Student: What is the target?

Tutor: A bacterial protein containing a DUF3859 domain. The binder is a 113-residue nanobody.

Student: These are the sequences I have.

Target: MAKKKPDVSMHSHGLYDGWDRESKDLPNLVKITTEIETALDVEFGYILRIRNARNSKITFRIEHPPFKGPGGGIAPPFVGELYVKTNDFRFFLGDTIWAPVEDKRGEWRLITWLDGEKVADKTLTMV

Starting nanobody: QVQLVESGGGLVQPGRSLRLSCAASGYPLEFLNTAWYRQAPGKQRELVASIYVSGSTDYADSVKGRFTISRDNGKNTVYLQMNSLKPEDTAVYYCNVPGSGYWGQGTQVTVSS

Predicted starting complex, target first:
């Protein structure tokens, strides 16, 4: 029986509604866009659909505008890794705007790798 | 995906301690950066402490030396140990995984005589 090849597609990107805290579901897409109004509590990002890749490693990076971290220097890029849990897996990468709002304005570059292969590289502009 | 539940808040007198917990489901926090934020009434949410995948930590000047962030990988939980609490530490405290977009309900900490 032939092993199915991993497949990654961008299911959606742009503006999302907030997370339902009583649900395990991902946020719902509100608008497909690469330009999103910068306002408190705005949820933005993308959802990838990852098939035939259970136990593969997701690594991600978000290059964000140069807002300050806790120690007062420029906050480093957001990074992390996790494992694909099923053979039809949906992965949200993004953020929710917090205060101060103005230093979150600008380009947010969202990058995802699967087992070291880049599978998404999307820039969203917070305007 | 990642869901986070904050707990451990309460009403305490100045100078006392509390330990907050951030329990995650979905993904191991061992491989994710985690941060604590707080938001006082009428104020904007501010970043308080971060723990990185490497285990290194970073703190806002207002809490440095009093608060300690730590991670227990076996319980998939990140903690905020808050010592020498002051009235200005009164806030709702949230944990967050940068890049997840998820914000829970938070846990209230009130420091008052």
């Amino acid at each position: 029986m032939a092993k199915k090849k991993p497949d990654v597609s961008m299911h959606s990107h742009g503006l999302y509604d907030g997370w339902d805290r009583e649900s395990k579901d991902l946020p719902n897409l509100v608008k497909i866009t690469t330009e999103i109004e910068t306002a408190l509590d705005v949820e933005f990002g993308y959802i990838l659909r990852i098939r035939n890749a259970r136990n593969s490693k997701i690594t991600f990076r978000i290059e964000h505008p140069p807002f300050k971290g806790p120690g007062g220097g420029i906050a480093p890029p957001f990074v992390g890794e996790l494992y694909v849990k099923t053979n039809d897996f949906r992965f949200f990468l993004g953020d929710t705007i917090w205060a101060p709002v103005e230093d979150k304005r600008g380009e947010w570059r969202l990058i995802t790798w699967l087992d070291g292969e880049k599978v998404a590289d999307k820039t969203l502009t917070m305007v | 995906q990642v869901q986070l539940v904050e707990s451990g808040g309460g009403l305490v007198q100045p100078g006392r301690s509390l330990r907050l917990s951030c329990a995650a489901s979905g993904y191991p926090l061992e491989f994710l950066n985690t941060a604590w934020y707080r938001q006082a009434p009428g104020k904007q949410r501010e970043l308080v402490a971060s723990i990185y995948v490497s285990g290194s930590t970073d703190y806002a000047d207002s809490v440095k030396g009093r608060f300690t962030i730590s991670r227990d990988n076996g319980k998939n939980t990140v903690y905020l140990q808050m010592n020498s609490l002051k009235p200005e530490d009164t806030a709702v405290y949230y944990c967050n995984v940068p890049g997840s977009g998820y914000w829970g309900q938070g846990t209230q900490v009130t420091v008052s005589s």

Where is the site?

Tutor: It covers target strands carrying Phe60, Phe78 to Leu82 and Gly94, along with Trp19 and a stretch rich in glycine and proline around Pro70. Numbering is sequential along each chain, not by an antibody scheme. All structures and outcomes here come from computer prediction, not measurement.

Student: Take F31R, Y59H and G99L. The binder's Phe31 lies against target Glu81 and shares a backbone hydrogen bond with it, Tyr59 grazes Pro70 and Gly71, and Gly99 bonds to the backbone of Gly94.

Tutor: This mutant ranks far worse, with no reliable pose. Leucine may crowd the close backbone approach that glycine allows, but the replacements cannot be separated.

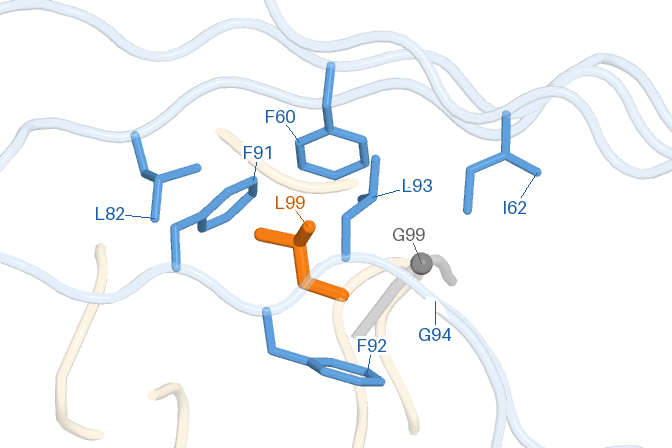
G99L superposed on the starting pose near target Phe60, Leu93 and Gly94, with the old side chain gray, the new one orange and target residues blue. Only one of the repeated predictions is pictured each time, with dashes for its possible hydrogen bonds; the text counts only contacts that most of the models share.

Student: What about N33D? The binder's Asn33, in CDR1, only brushes target Val79.

Tutor: It is a better predicted binder and becomes the parent, the design that later replacements build on. Asp33 lightly touches Pro77 and Val79. Elsewhere, binder Asp58 gains a hydrogen bond to Gly71, while binder Gly104 loses one to Arg21. These contacts do not clearly explain the gain.

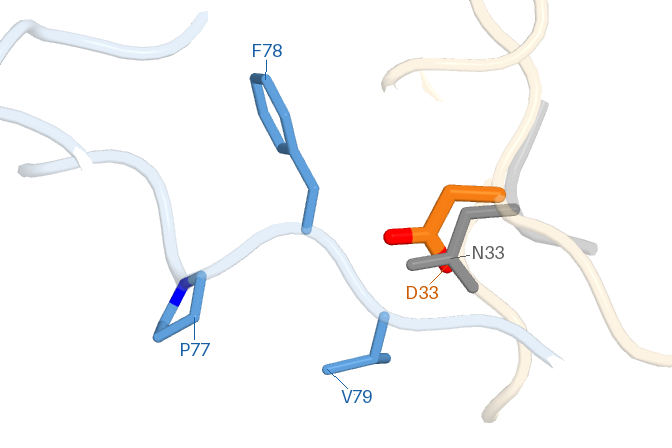
N33D beside target Pro77, Phe78 and Val79.

Student: Next are F31N, L32F and D58H. Phe31 meets target Glu81, Leu32 rests on Phe60 and Gly80, and Asp58 contacts Pro70 and Gly71.

Tutor: Together they are expected to reduce affinity sharply. Phe32 adds contact with Glu81, but position 31 loses its backbone pairing there. His58 moves to Gly69, and binder Tyr59 loses its backbone bond to Gly71. The lost bonds may outweigh the added packing.

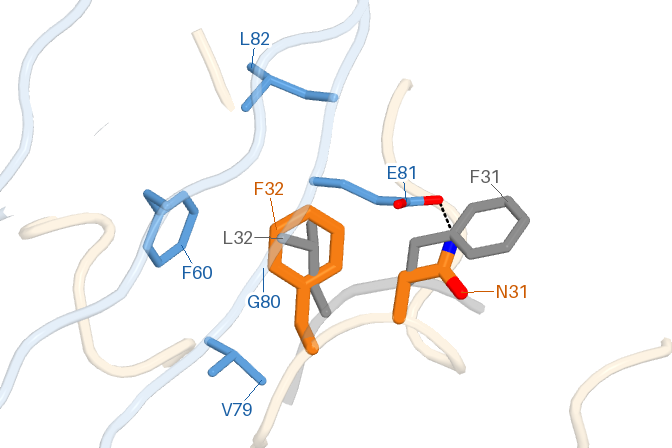
L32F and F31N near target Phe60, Gly80 and Glu81.

Student: And P28S, L32F and P98K? Pro28 has no lasting target contact, Leu32 touches Phe60 and Gly80, and Pro98 in CDR3 sits against Phe78.

Tutor: The mutant is a much poorer predicted binder and cannot be placed with confidence. Removing two prolines might loosen the binder's loops.

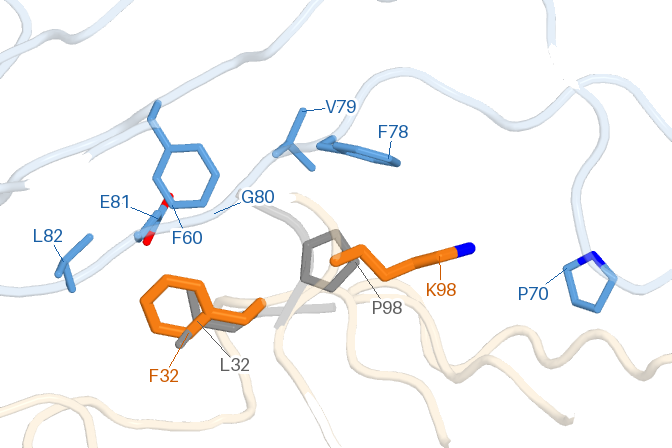
L32F and P98K superposed on the parent's pose near target Phe60, Phe78 and Gly80.

Student: What does L32F do alone, replacing the leucine on target Phe60 and Gly80?

Tutor: It ranks far worse. The ring keeps both contacts and also reaches Glu81 and Leu82, so the contacts do not explain the drop. Touching more of the target need not mean fitting better.

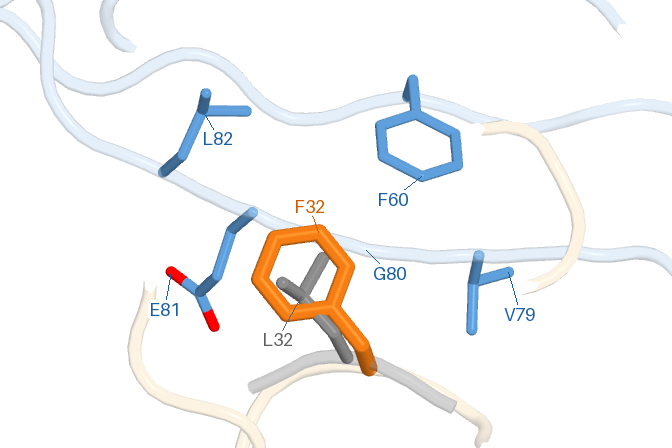
L32F among target Phe60, Gly80, Glu81 and Leu82.

Student: Consider Y27D, F31D, Y52N and P98T. The old residues lie against target Leu82, Glu81, Pro76 and Phe78, respectively.

Tutor: Predicted affinity falls steeply, and no dependable pose emerges. Four packing residues become small and polar, and Asp31 would put an acid beside Glu81. Either effect could contribute.

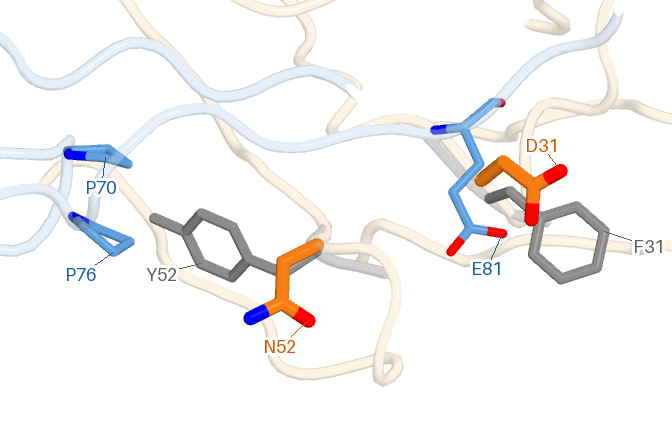
F31D and Y52N superposed on the parent's pose near target Pro70, Pro76 and Glu81.

Student: How about L32F, D58H and S100T? Leu32 meets target Phe60 and Gly80, Asp58 meets Pro70 and Gly71, and Ser100 skims Trp19, Phe92 and Gly94.

Tutor: This combination ranks far below the parent. Phe32 reaches Glu81, His58 moves to Lys68 and Gly69, and Thr100 stays peripheral. Binder Phe31 loses its backbone bond to Glu81, which may be part of the cost.

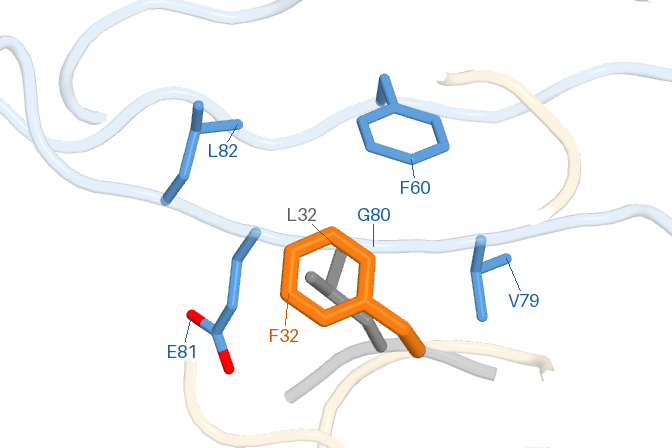
L32F near target Phe60, Gly80 and Glu81.

Student: Now F31Y, D58Q, Y59N and G99Y. Phe31, Tyr59 and Gly99 pair through the backbone with target Glu81, Gly71 and Gly94, and Asp58 touches Pro70 and Gly71.

Tutor: A large loss of affinity is expected, and the placement is uncertain. A bulky residue at 99 is again a suspect, though three other replacements accompany it.

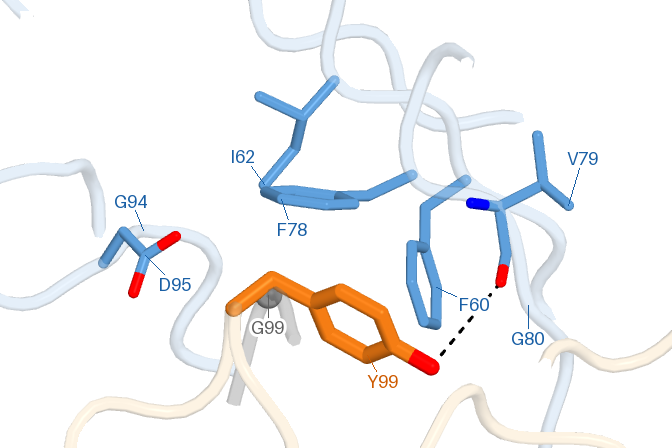
G99Y near target Phe60, Phe78 and Gly94.

Student: What if F31N, L32F and S100T come together? Phe31 pairs with target Glu81, Leu32 lies on Phe60 and Gly80, and Ser100 is just within reach of Trp19, Phe92 and Gly94.

Tutor: They are expected to enhance affinity, and all three carry forward. Asn31 keeps the backbone bond to Glu81, Phe32 spans Phe60 and Gly80 to Leu82, and Thr100 bonds through its backbone to Trp19 and Gly94. The binder's N-terminus also gains bonds to target Ser23 and Lys24. Since L32F alone ranks far worse, the ring seems to need its companions, perhaps to seat the loops around it.

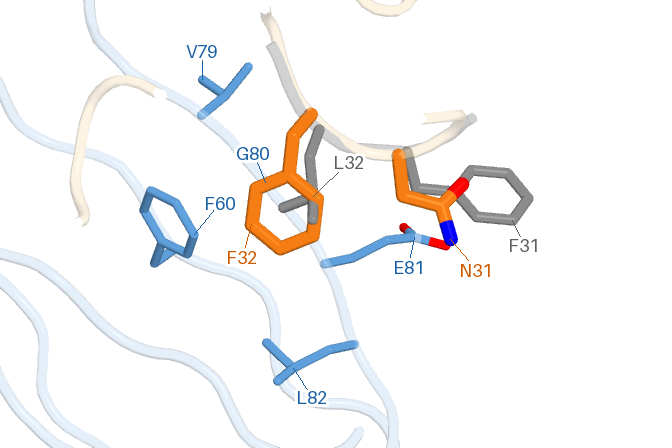
L32F and F31N beside target Phe60, Gly80, Glu81 and Leu82.

Student: Then Y27F, F32P and D33E? Tyr27 touches target Leu82, Phe32 covers the patch by Phe60, and Asp33 grazes Pro77 and Val79.

Tutor: That gives a much poorer predicted binder with no trustworthy pose. Proline removes the aromatic ring and constrains the backbone, which could disturb the neighboring bond to Glu81.

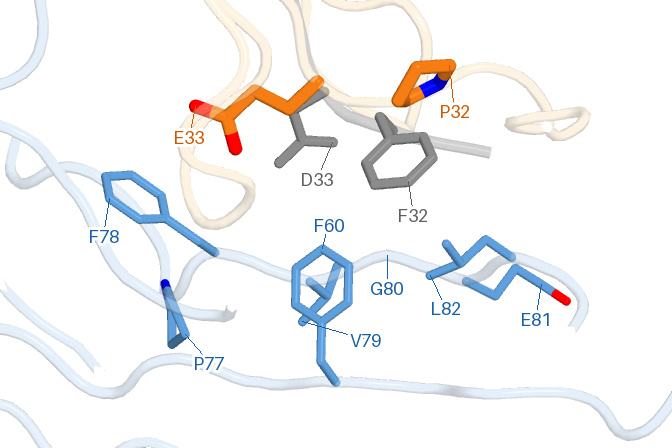
F32P and D33E superposed on the parent's pose near target Phe60, Val79 and Glu81.

Student: And D58H by itself? Asp58, in CDR2, rests on target Pro70 and bonds to the Gly71 backbone.

Tutor: It ranks far worse, and the complex is no longer confidently modelled. In this parent, histidine apparently cannot make up for aspartate's hold on Gly71.

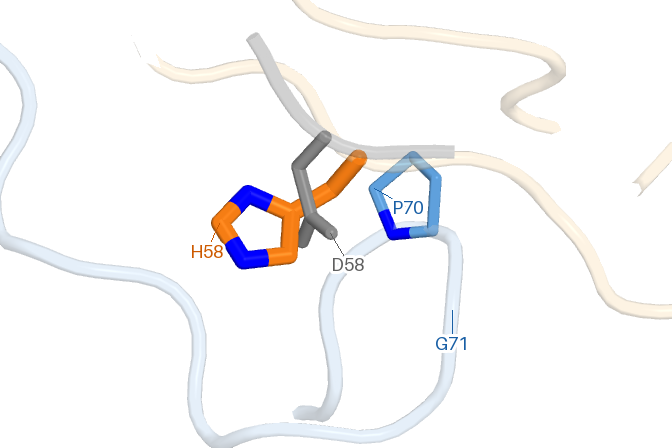
D58H beside target Pro70 and Gly71.

Student: Take E30R, T34V, D58H and P98K. Glu30 and Thr34 make no steady target contact, Asp58 holds Pro70 and Gly71, and Pro98 meets Phe78.

Tutor: This mutant ranks better and becomes the parent. The pose shifts, giving up the N-terminal bonds while CDR1 gains contact with target Lys85 and Phe78. His58 lies along Lys68 to Pro70 and bonds to the Gly69 backbone. Lys98 touches Phe78 and forms a salt bridge with Asp95, while Arg30 and Val34 stay off the target.

Lysine suits such a spot, with a hydrocarbon stem for the ring and a positive tip for the acid. The shift may also be what accommodates histidine, but no single replacement can take the credit.

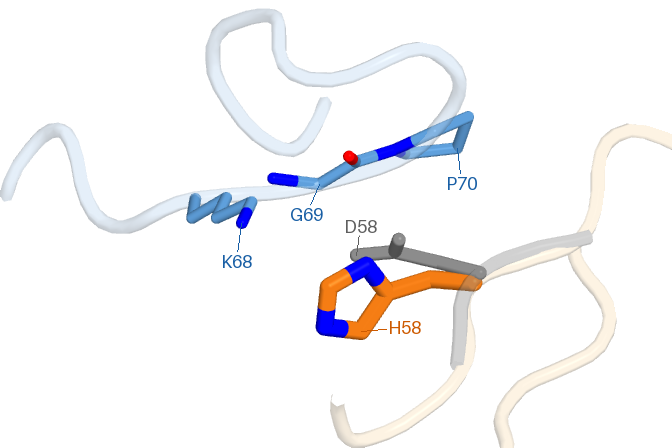
D58H near target Lys68, Gly69 and Pro70, with the previous binder superposed on the new pose.

Student: What about the reversions F32L, D33N and H58D? Phe32 covers the target's Phe60 patch, Asp33 touches Phe78 and bonds to Val79, and His58 lines Lys68 to Pro70.

Tutor: They are expected to reduce affinity greatly. The pose moves again: Leu32 misses Glu81 and Leu82, Asn33 bonds to Pro77 instead, and Asp58 returns to Gly71. The Lys85 contacts also go. The parent's residues probably support its pose as a set.

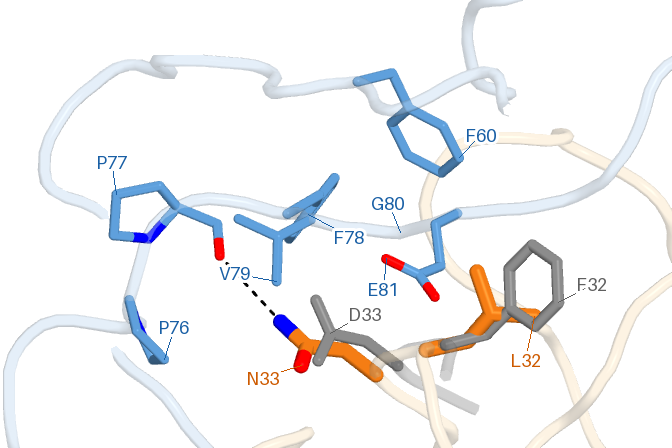
F32L and D33N near target Phe60, Pro77, Val79 and Glu81.

Student: How does N96T fare? The binder's Asn96 only brushes target Asp95.

Tutor: It is a far poorer predicted binder, lacking a reliable pose. So faint a contact does not explain that, though a branched side chain might alter the base of CDR3.

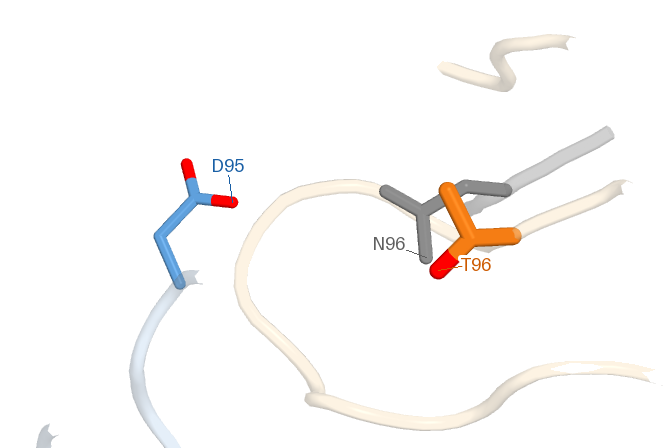
N96T beside target Asp95.

Student: Consider F32Y, S56L, T100E and Y102T. Phe32 sits on the target's Phe60 patch, Ser56 touches Pro70, Thr100 now just grazes Phe92 and Gly94, and Tyr102 has no steady contact.

Tutor: The mutant ranks much worse, with no convincing placement. A hydroxyl in the nonpolar patch or a larger residue against Pro70 could be responsible, but neither is isolated.

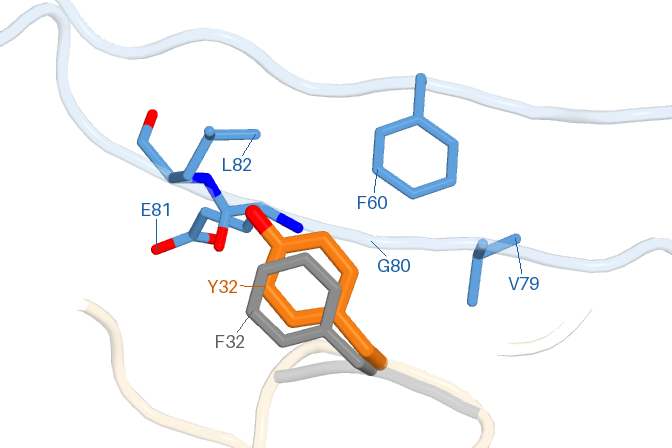
F32Y superposed on the parent's pose near target Phe60, Gly80 and Leu82.

Student: And S56K alone, replacing the serine against target Pro70?

Tutor: Expected affinity drops heavily, and the pose becomes uncertain. Lysine may be too long here, or its charge may be unwelcome near target Lys68.

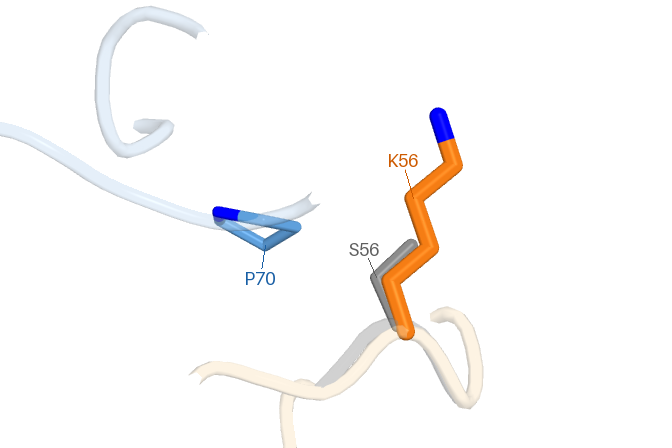
S56K superposed on the parent's pose beside target Pro70.

Student: What of N31F, Y52E, H58D and T100S? Asn31 pairs with target Glu81, Tyr52 lies against Pro70, Pro76 and Phe78, His58 follows Lys68 to Pro70, and Thr100 skims Phe92 and Gly94.

Tutor: This ranks far worse too, without a dependable pose. Glutamate would be a poor substitute for a ring among prolines and phenylalanine, although the three reversions may also matter.

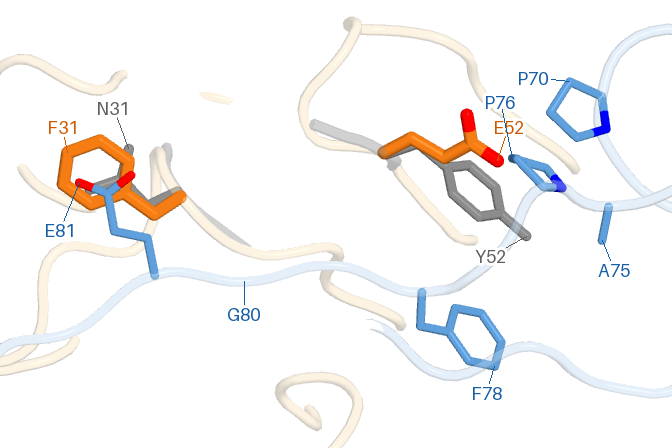
N31F and Y52E superposed on the parent's pose near target Pro70, Pro76, Phe78 and Glu81.

Student: Which design is best overall?

Tutor: The one carrying E30R, F31N, L32F, N33D, T34V, D58H, P98K and S100T. It ranks far better than the start, and its interface is confidently predicted.

Final nanobody: QVQLVESGGGLVQPGRSLRLSCAASGYPLRNFDVAWYRQAPGKQRELVASIYVSGSTHYADSVKGRFTISRDNGKNTVYLQMNSLKPEDTAVYYCNVKGTGYWGQGTQVTVSS

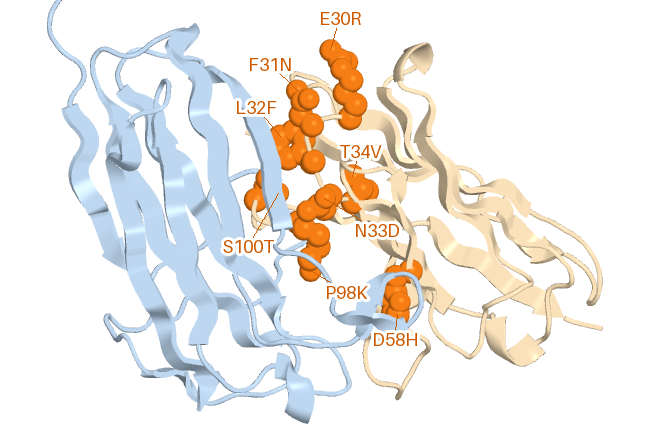
The final complex, with the target pale blue, the binder pale orange and side chains that differ from the start as orange spheres.

Student: So what does this target want from a binder?

Tutor: The predictions favor backbone pairing from binder Asn31 to target Glu81 and from Gly99 to Gly94, with aspartate at 33 beside Val79. Around those bonds they favor aromatic packing: binder Tyr27 on Leu82, Phe32 on the Phe60 patch, and Tyr52 among Pro70, Pro76 and Phe78. Lysine at 98 complements target Phe78 and Asp95, histidine at 58 follows Lys68 to Pro70, and framework residues cover Trp19.

Phe32 and His58 are favored only in combination, as each ranks far worse when introduced alone. The predictions also argue against lysine at 56 and threonine at 96. Bulk at 99, proline at 32 and acids at 31 or 52 look unfavorable too, though that evidence comes only from mutants with several replacements.